# Substitutions in a minibinder designed against a Pseudomonadota protein-tyrosine-phosphatase

Target sequence: MTKVLFVCMGNICRSPMAEGMFRKAIQDAGLDRDVETDSAGTHAYHIGSAPDPRARQAARQRGADISGLRGRKVADDDFERFDYILVMDGDNYNRLIQRAPAHHHGKIRRLLSFSRKYPNLDVVDPYYGGTQGFEENLDMIEDAVQGLIREITGDTQVKMRSGS

Starting binder sequence: MSAEELRRRARELLRQLRRLAREVARFGSPEAQYLVDTFRQFADVLRRQGGNASADVIEDLDDLVRRLRRFIEKERRRRRRRR

Predicted complex (target, then binder):
């Protein structure tokens, strides 16, 4: 069982969208029994809140229902429990590195490091970005989650089995 | 730090944030609105916790104070240049 955690600041925009898109992609690939998916925030600002309505709408238009997710802050146990801890930007990365034991630092990686189309970019906070910021983030997230699936399965040519 | 000390520090930081948020709100920009909304949502989180604050929560409150202060200082410098 591979365990993946997506992290942004508040856990109401970027990381819930990443969780939803990844969950949809692992289900489509027939991997839902092999992969556990979650998300959390670096800050406590929005604990207990549903995702931002704009994030919910954008994800749903791509087939991912995130309306049941609730914000939480990264817990110390997350560093032990998850195999991949995938951050949206450099501020998220720095915040987690300050908390994580040094032997877990290798788990903490930028989500877009898995992207072929958007390498070396951040998934920026879409709150200020107007109507298109959420869609642009989802384009980047979708590409990165395909790269992540390739890493988890160990080969881009391995045929994925659906619905065992 | 004791639970009482953490609660007292949280109340102090919330008082600072209320004052800062009122000042920030007067600027009316999208960034100002985002900061005010973040404060209001965090205050609601703390109310739901019954006023109990951990060291992690105090750190996040301090961070928000710094963010509001930086915003205000930036806007004051911009306005002074226009005079």
């Amino acid at each position: 069982m591979t365990k993946v955690l997506f992290v942004c600041m508040g856990n109401i925009c970027r990381s819930p969208m990443a969780e939803g898109m990844f969950r949809k992609a692992i289900q489509d690939a027939g991997l839902d029994r092999d992969v556990e998916t979650d998300s959390a925030g670096t800050h406590a600002y929005h604990i207990g809140s549903a995702p931002d309505p704009r994030a919910r709408q954008a994800a749903r238009q791509r087939g991912a229902d995130i309306s049941g997710l609730r914000g939480r802050k990264v817990a110390d146990d997350d560093f032990e429990r998850f195999d991949y801890i995938l951050v949206m930007d450099g501020d998220n990365y720095n915040r987690l590195i300050q908390r994580a034991p040094a032997h877990h630092h290798g788990k903490i990686r930028r989500l877009l490091s898995f992207s072929r189309k958007y390498p070396n970019l951040d998934v920026v906070d879409p709150y200020y970005g107007g109507t298109q910021g959420f869609e642009e983030n989802l384009d980047m997230i979708e590409d990165a989650v395909q790269g992540l699936i390739r890493e988890i399965t160990g080969d881009t040519q391995v045929k994925m089995r659906s619905g065992s | 730090m004791s639970a009482e000390e953490l609660r007292r520090r949280a109340r102090e930081l919330l008082r600072q944030l209320r004052r800062l948020a009122r000042e920030v709100a007067r600027f009316g920009s999208p960034e100002a609105q985002y900061l005010v909304d973040t404060f209001r949502q965090f205050a609601d989180v703390l109310r739901r916790q019954g006023g109990n604050a951990s060291a992690d929560v105090i750190e996040d409150l301090d961070d928000l104070v710094r963010r509001l202060r930086r915003f205000i200082e930036k806007e004051r410098r911009r306005r002074r240049r226009r005079r």

None of these binders has been made or assayed, and all structures and binding effects are computational predictions.

## Trial 1: P30->E and R67->M

Binder P30, in helix 2, grazes target Y128, while R67, in helix 3, just reaches target M9 and Y45. With both replaced, predicted binding is greatly improved, and the variant becomes the incumbent.

E30 has no stable target contact, M67 rests against target M9, and binder D63 loses its hydrogen bond to target Y45. A nonpolar side chain plausibly suits the target methionine better than a charged one, although neither substitution is tested alone.

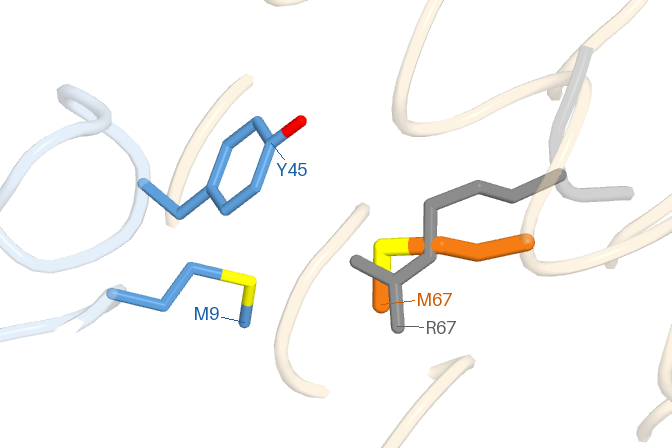
R67->M near target M9 and Y45, with the old side chain in gray, the new one in orange and target residues in blue. Each close-up shows one of several predicted models, with close polar atoms joined by dashes; a bond that most other predictions lack is treated as absent in the text.

## Trial 2: Q41->E and F42->Y

In helix 2, binder Q41 hydrogen-bonds to target H46, and F42 lies against target A44 and Y45. The double variant underperforms the incumbent in silico and is dropped.

E41 keeps the hydrogen bond and also packs against H46, while Y42 retains both neighbours. The contacts do not explain the decline, though an added charge or hydroxyl may be costly to shield from water.

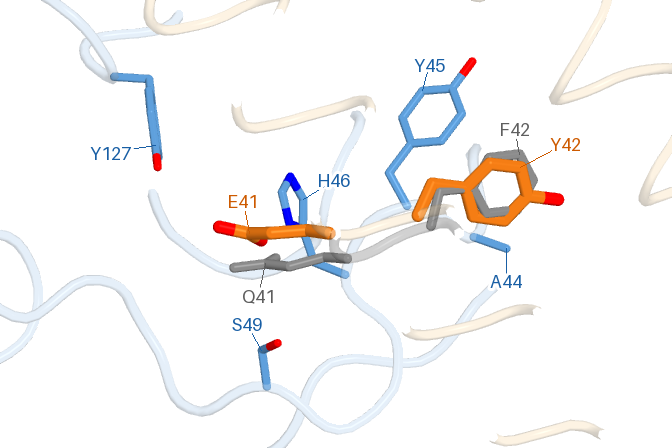
Q41->E and F42->Y with target A44, Y45, H46, S49 and Y127.

## Trial 3: E31->P and D37->N

Binder E31 leans on target Y128, and D37, further along helix 2, only brushes target Y127. The pair is predicted to be advantageous and enters the incumbent.

P31 still meets Y128, and N37 makes no persistent contact. Removing two negative charges near aromatic rings may help, as may proline's rigidity early in the helix, but the contributions cannot be separated.

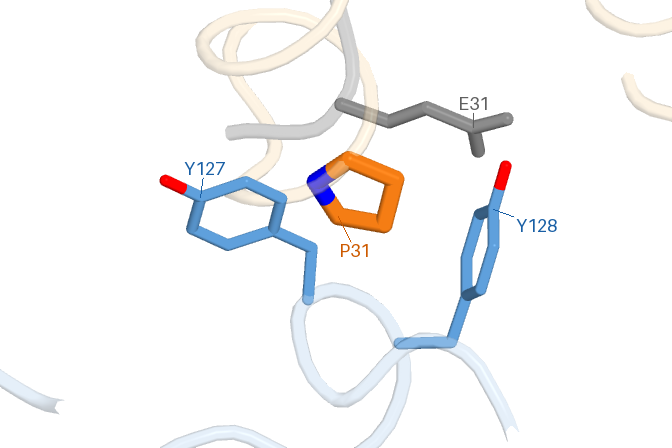
E31->P beside target Y127 and Y128.

## Trial 4: V45->Y

Binder V45, in helix 2, makes a nonpolar contact with target I47. Tyrosine here reduces predicted binding, so valine stays.

The ring still contacts I47, but binder R48 loses its hydrogen bond to that residue's backbone. The extra bulk probably disturbs the fit between helix and loop.

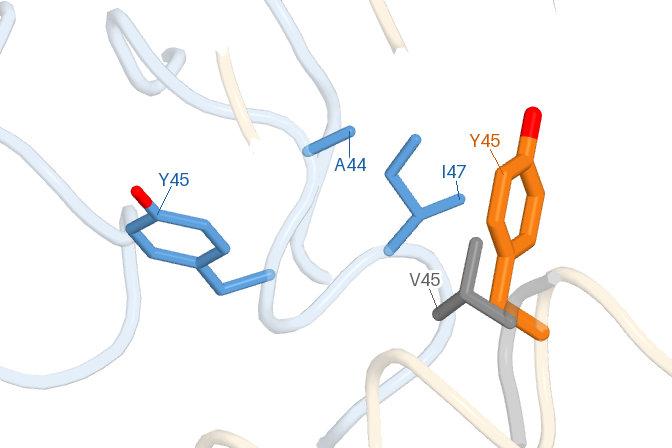
V45->Y with target A44, Y45 and I47.

## Trial 5: P31->L and Y34->V

Binder P31 and Y34, both in helix 2, sit against target Y128 and Y127, respectively. Replacing them is predicted to be severely damaging, and the incumbent stands.

L31 and V34 keep the same partners, leaving the loss without an evident cause. Valine's shorter reach or the removal of proline's constraint could contribute.

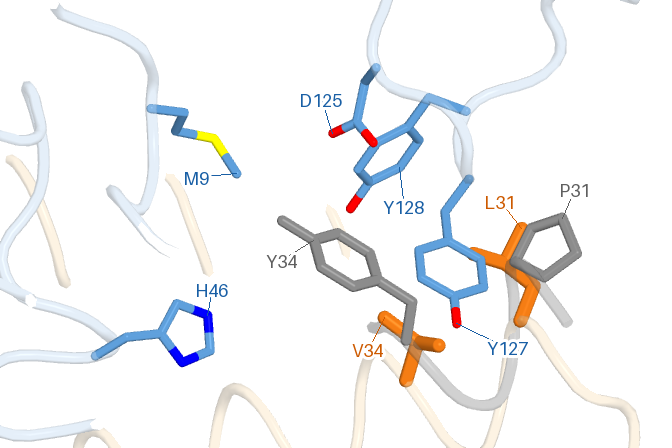
Y34->V and P31->L with target M9, H46, D125, Y127 and Y128.

## Trial 6: E59->Y and D60->F

In helix 3, binder E59 packs against target R95 and forms a salt bridge with it. Binder D60 makes salt bridges to target K73 and R95, rests on H43, and hydrogen-bonds to the A44 backbone and, through its own backbone, to Y45. Predicted binding is sharply reduced in this variant, which is discarded.

The binder can no longer be placed reliably on the target. Aromatic rings cannot supply salt bridges and probably crowd this polar site.

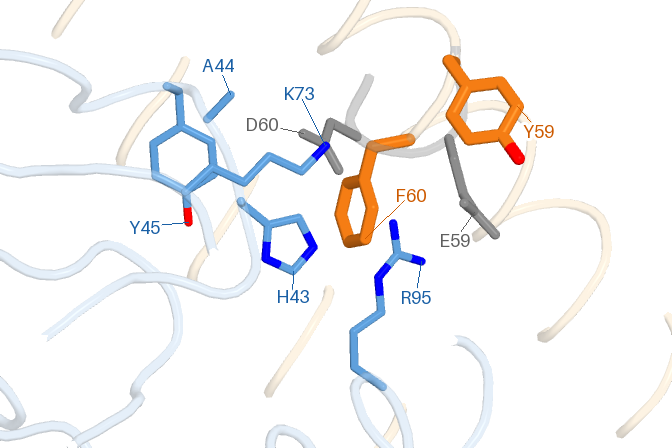
D60->F and E59->Y with target H43, A44, Y45, K73 and R95.

## Trial 7: Q49->Y and D60->W

Binder Q49, in helix 2, makes glancing contact with target I47, whereas D60 links target K73 and R95 to the H43 to Y45 loop. The variant underperforms by a wide margin in silico and is not kept.

No dependable binding arrangement emerges. Losing the well-connected aspartate is the likelier cause, though Y49 may contribute.

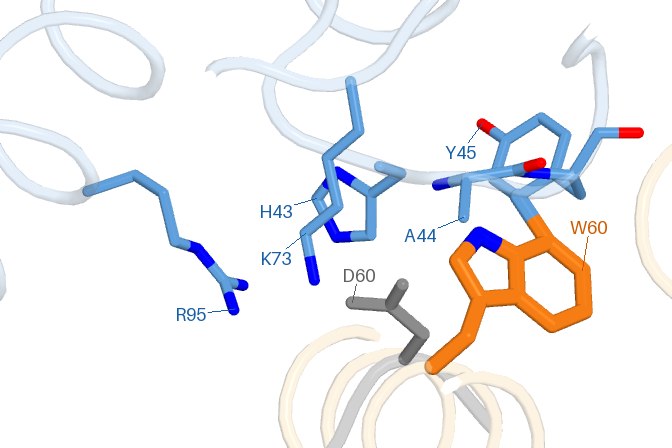
D60->W with target H43, A44, Y45, K73 and R95.

## Trial 8: Y34->W and L64->F

Binder Y34 adjoins target Y127. Binder L64, in helix 3, presses against target Y45 and hydrogen-bonds to it through the backbone. Enlarging both is predicted to be damaging, so the incumbent remains.

W34 and F64 preserve these interactions, but binder M67 loses contact with target M9. One or both larger rings may disrupt the neighbouring packing.

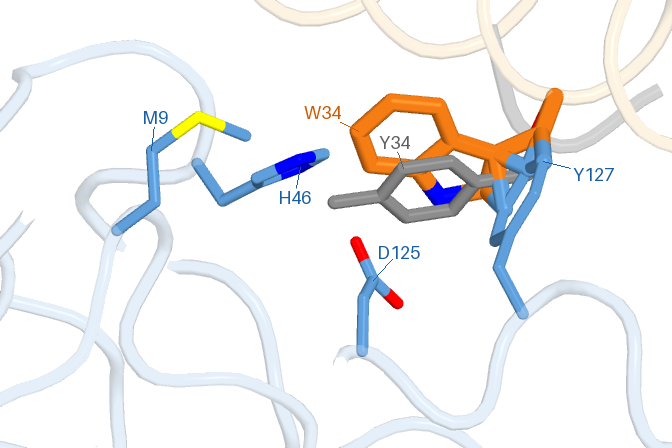
Y34->W with target M9, H46, D125 and Y127.

## Trial 9: V45->P and Q49->N

Binder V45 rests on target I47, which Q49 touches only lightly. After both substitutions, predicted binding is much reduced, and neither is retained.

Neither new residue holds a target contact. Binder F42 also loses its backbone-to-backbone hydrogen bond with target Y45, and binder R48 its bond to the I47 backbone. Proline lacks an amide hydrogen and, this far into helix 2, probably distorts the segment facing the loop.

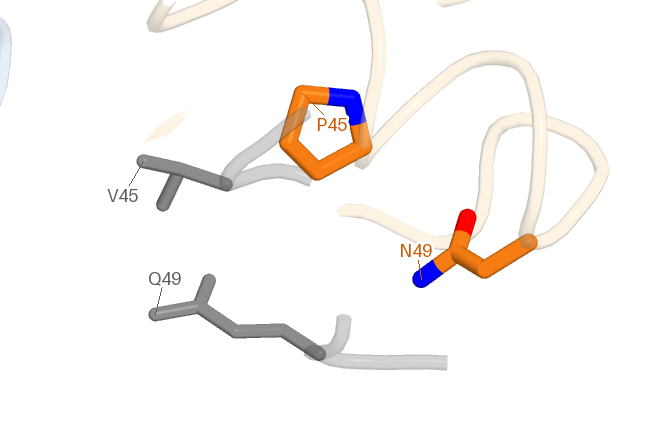
V45->P and Q49->N, with the old binder laid onto the new pose and no target residue close enough to draw.

## Trial 10: Y34->L and D63->N

Binder Y34 contacts target Y127. In helix 3, binder D63 packs against and hydrogen-bonds to target H43, and forms a salt bridge with R95. This combination is predicted to be highly damaging and is set aside.

L34 reaches target Y127 and Y128. Binder L35 gains packing with Y128 and T38 a hydrogen bond to it, while P31 loses touch with it. N63 stays against target H43 and hydrogen-bonds to Y45, but gives up the H43 hydrogen bond and the salt bridge. Those losses may outweigh the new contacts.

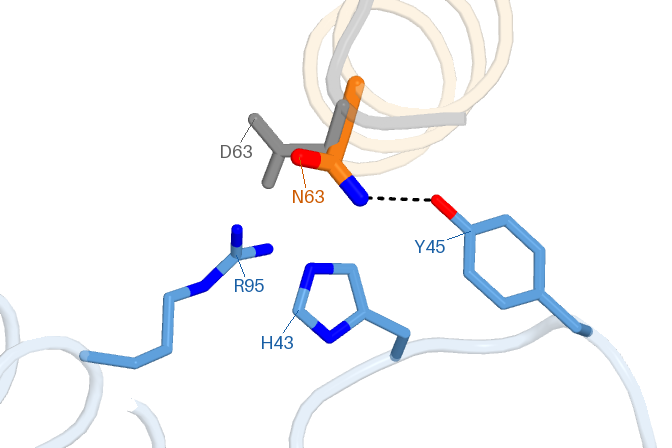
D63->N with target H43, Y45 and R95.

## Trial 11: E59->Q

Binder E59 lies along target R95 and pairs with its charge. Glutamine is predicted to be tolerated, with binding essentially unchanged, and the incumbent keeps glutamate.

Q59 still lies against R95 and hydrogen-bonds to target Q98. The salt bridge appears dispensable, perhaps because the new bond compensates and binder D60 and D63 can also pair with R95.

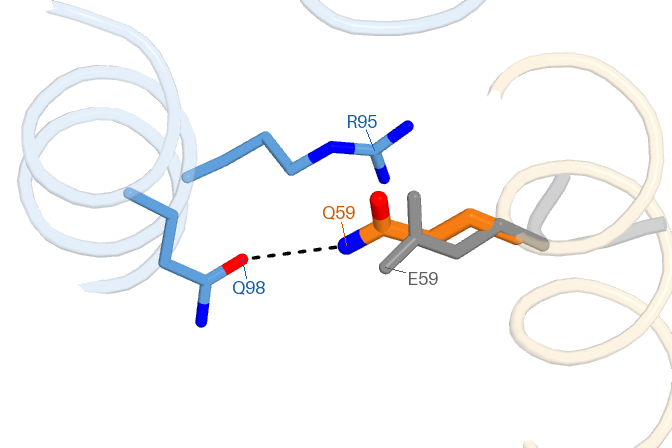
E59->Q with target R95 and Q98.

## Trial 12: Y34->D and F42->R

Binder Y34 rests on target Y127, while F42 covers target A44 and Y45 and shares a backbone hydrogen bond with the latter. Exchanging both rings for charged groups greatly reduces predicted binding, and the incumbent is retained.

The modelled placement becomes uncertain. Aspartate may be too short to pack well at position 34, and arginine may suit the nonpolar contacts at 42 poorly.

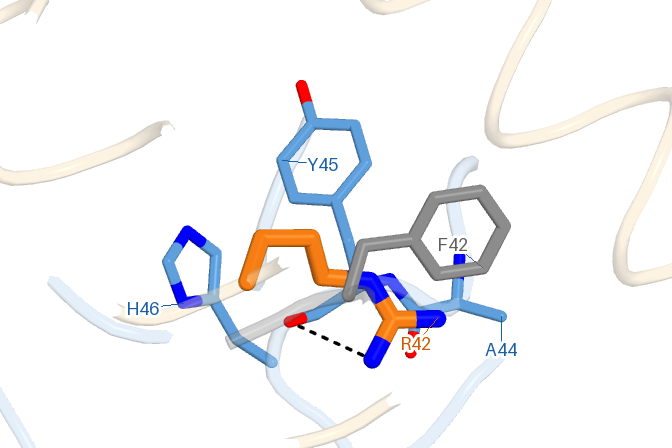
F42->R with target A44, Y45 and H46.

## Trial 13: Y34->F and F42->Y

These substitutions remove a hydroxyl from binder Y34, beside target Y127, and add one to F42, beside target A44 and Y45. In silico, the variant heavily underperforms and goes no further.

Both residues keep their contacts, so the large decline is unexplained. F42->Y also features in trial 2, which casts suspicion on it without isolating its effect.

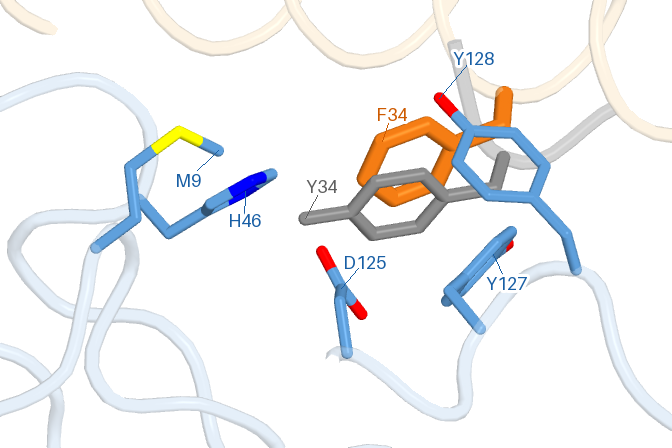
Y34->F with target M9, H46, D125, Y127 and Y128.

## Trial 14: E59->Y and L64->R

Binder E59 pairs with target R95, and L64 lies against target Y45. The substitutions are predicted to be very damaging, leaving the incumbent in place.

No trustworthy pose is found. Since glutamine is tolerated at 59, the lost salt bridge is probably not the whole explanation. Tyrosine's bulk, or a charge in place of leucine's nonpolar packing, could be responsible.

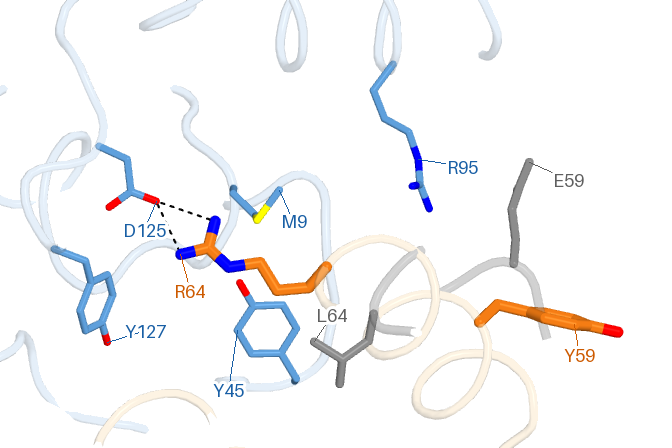
L64->R and E59->Y with target M9, Y45, R95, D125 and Y127.

## Trial 15: Y34->E and D63->N

Binder Y34 borders target Y127, and D63 engages target H43 and R95. Predicted binding is steeply reduced, and the pair is rejected.

The binder's position is left unresolved. Asparagine again removes the charge facing R95, and glutamate may be unfavorable near target D125. Either could account for the result.

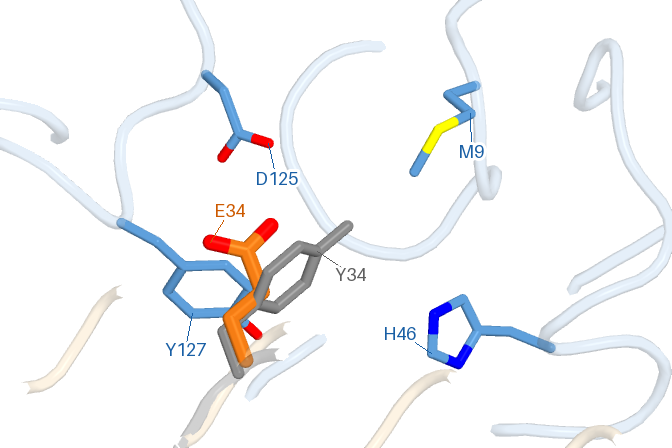
Y34->E with target M9, H46, D125 and Y127, the variant laid onto the earlier design's pose.

## Trial 16: V45->F

Binder V45 offers target I47 a compact, branched side chain. Phenylalanine underperforms it in silico and is not adopted.

Like tyrosine, it keeps the I47 contact while binder R48 loses its hydrogen bond to the I47 backbone. The shared result points to ring size rather than the hydroxyl.

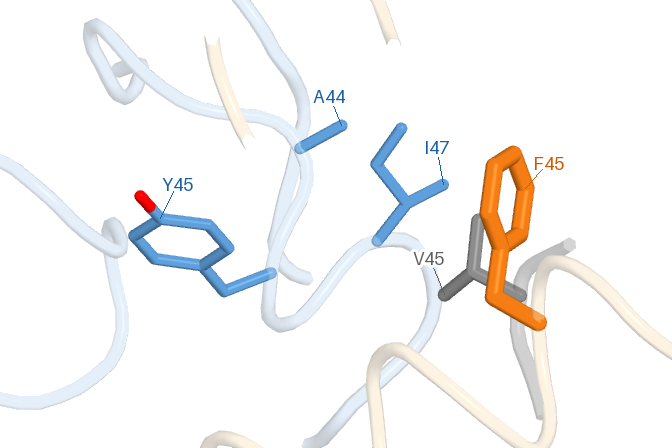
V45->F with target A44, Y45 and I47.

## Trial 17: D60->R

Binder D60 pairs with target K73 and R95 while contacting H43, A44 and Y45. Reversing its charge is predicted to be severely damaging, so aspartate remains.

The complex has no reliable modelled arrangement. Arginine probably both crowds the site and repels the two basic residues. This single substitution, consistent with the aromatic variants, suggests a need for a small acidic side chain.

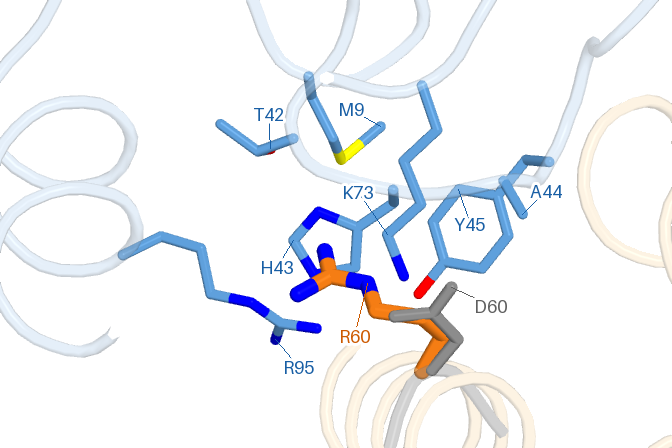
D60->R with target M9, T42, H43, A44, Y45, K73 and R95, the variant laid onto the earlier design's pose.

## Trial 18: Y34->R

Binder Y34 sets its ring against target Y127. With arginine in its place, predicted binding is improved, and the variant becomes the incumbent.

R34 packs against target Y127 and Y128 and makes a backbone hydrogen bond to Y127, while binder L35 gains contact with Y128. A long, flexible cation may fit these aromatic rings well enough to offset the like charge of nearby target R54.

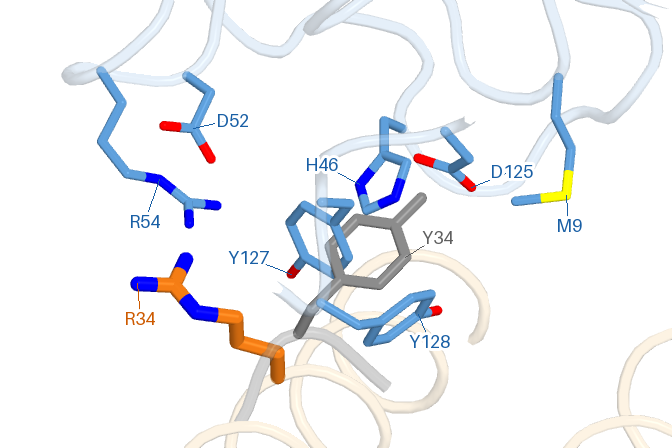
Y34->R with target M9, H46, D52, R54, D125, Y127 and Y128.

## The final design

The best design overall carries P30->E, E31->P, Y34->R, D37->N and R67->M. It far outperforms the starting binder in silico, and its interface is predicted with confidence.

Final binder sequence: MSAEELRRRARELLRQLRRLAREVARFGSEPAQRLVNTFRQFADVLRRQGGNASADVIEDLDDLVRMLRRFIEKERRRRRRRR

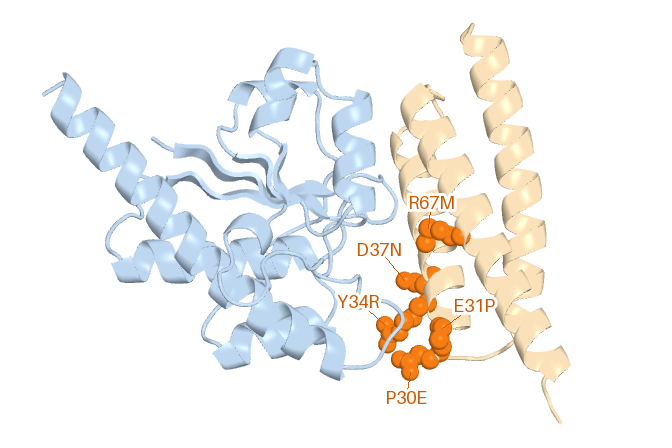
The final complex, with the target in pale blue, the binder in pale orange and side chains that differ from the start as orange spheres.

## What the predictions favor for this target

Facing target K73, R95 and H43, the predictions favor acidic side chains on helix 3. Aspartate at binder position 60 has the strongest support, and aspartate at 63 also appears preferable, although it is only replaced alongside another substitution. Position 59 accepts glutamate or glutamine.

Along the target loop from A44 to I47, they favor closely fitted nonpolar residues: binder F42, V45 and L64. Binder Q41 adds a hydrogen bond to target H46, and R48 one to the I47 backbone that every replacement of V45 disrupts.

At target Y127 and Y128, they favor arginine at binder position 34, supported by packing from L35 and, in the final model, a hydrogen bond from N37 to Y127. Binder M67 adds nonpolar contact with target M9 and Y128. The other residues tried at 34 appear only in pairs, so their individual effects remain uncertain.

The predictions argue most directly against a positive charge at binder position 60 and aromatic rings at 45. Paired substitutions also caution against rings at 59 and 60, proline at 45, tyrosine or arginine at 42, and phenylalanine or arginine at 64.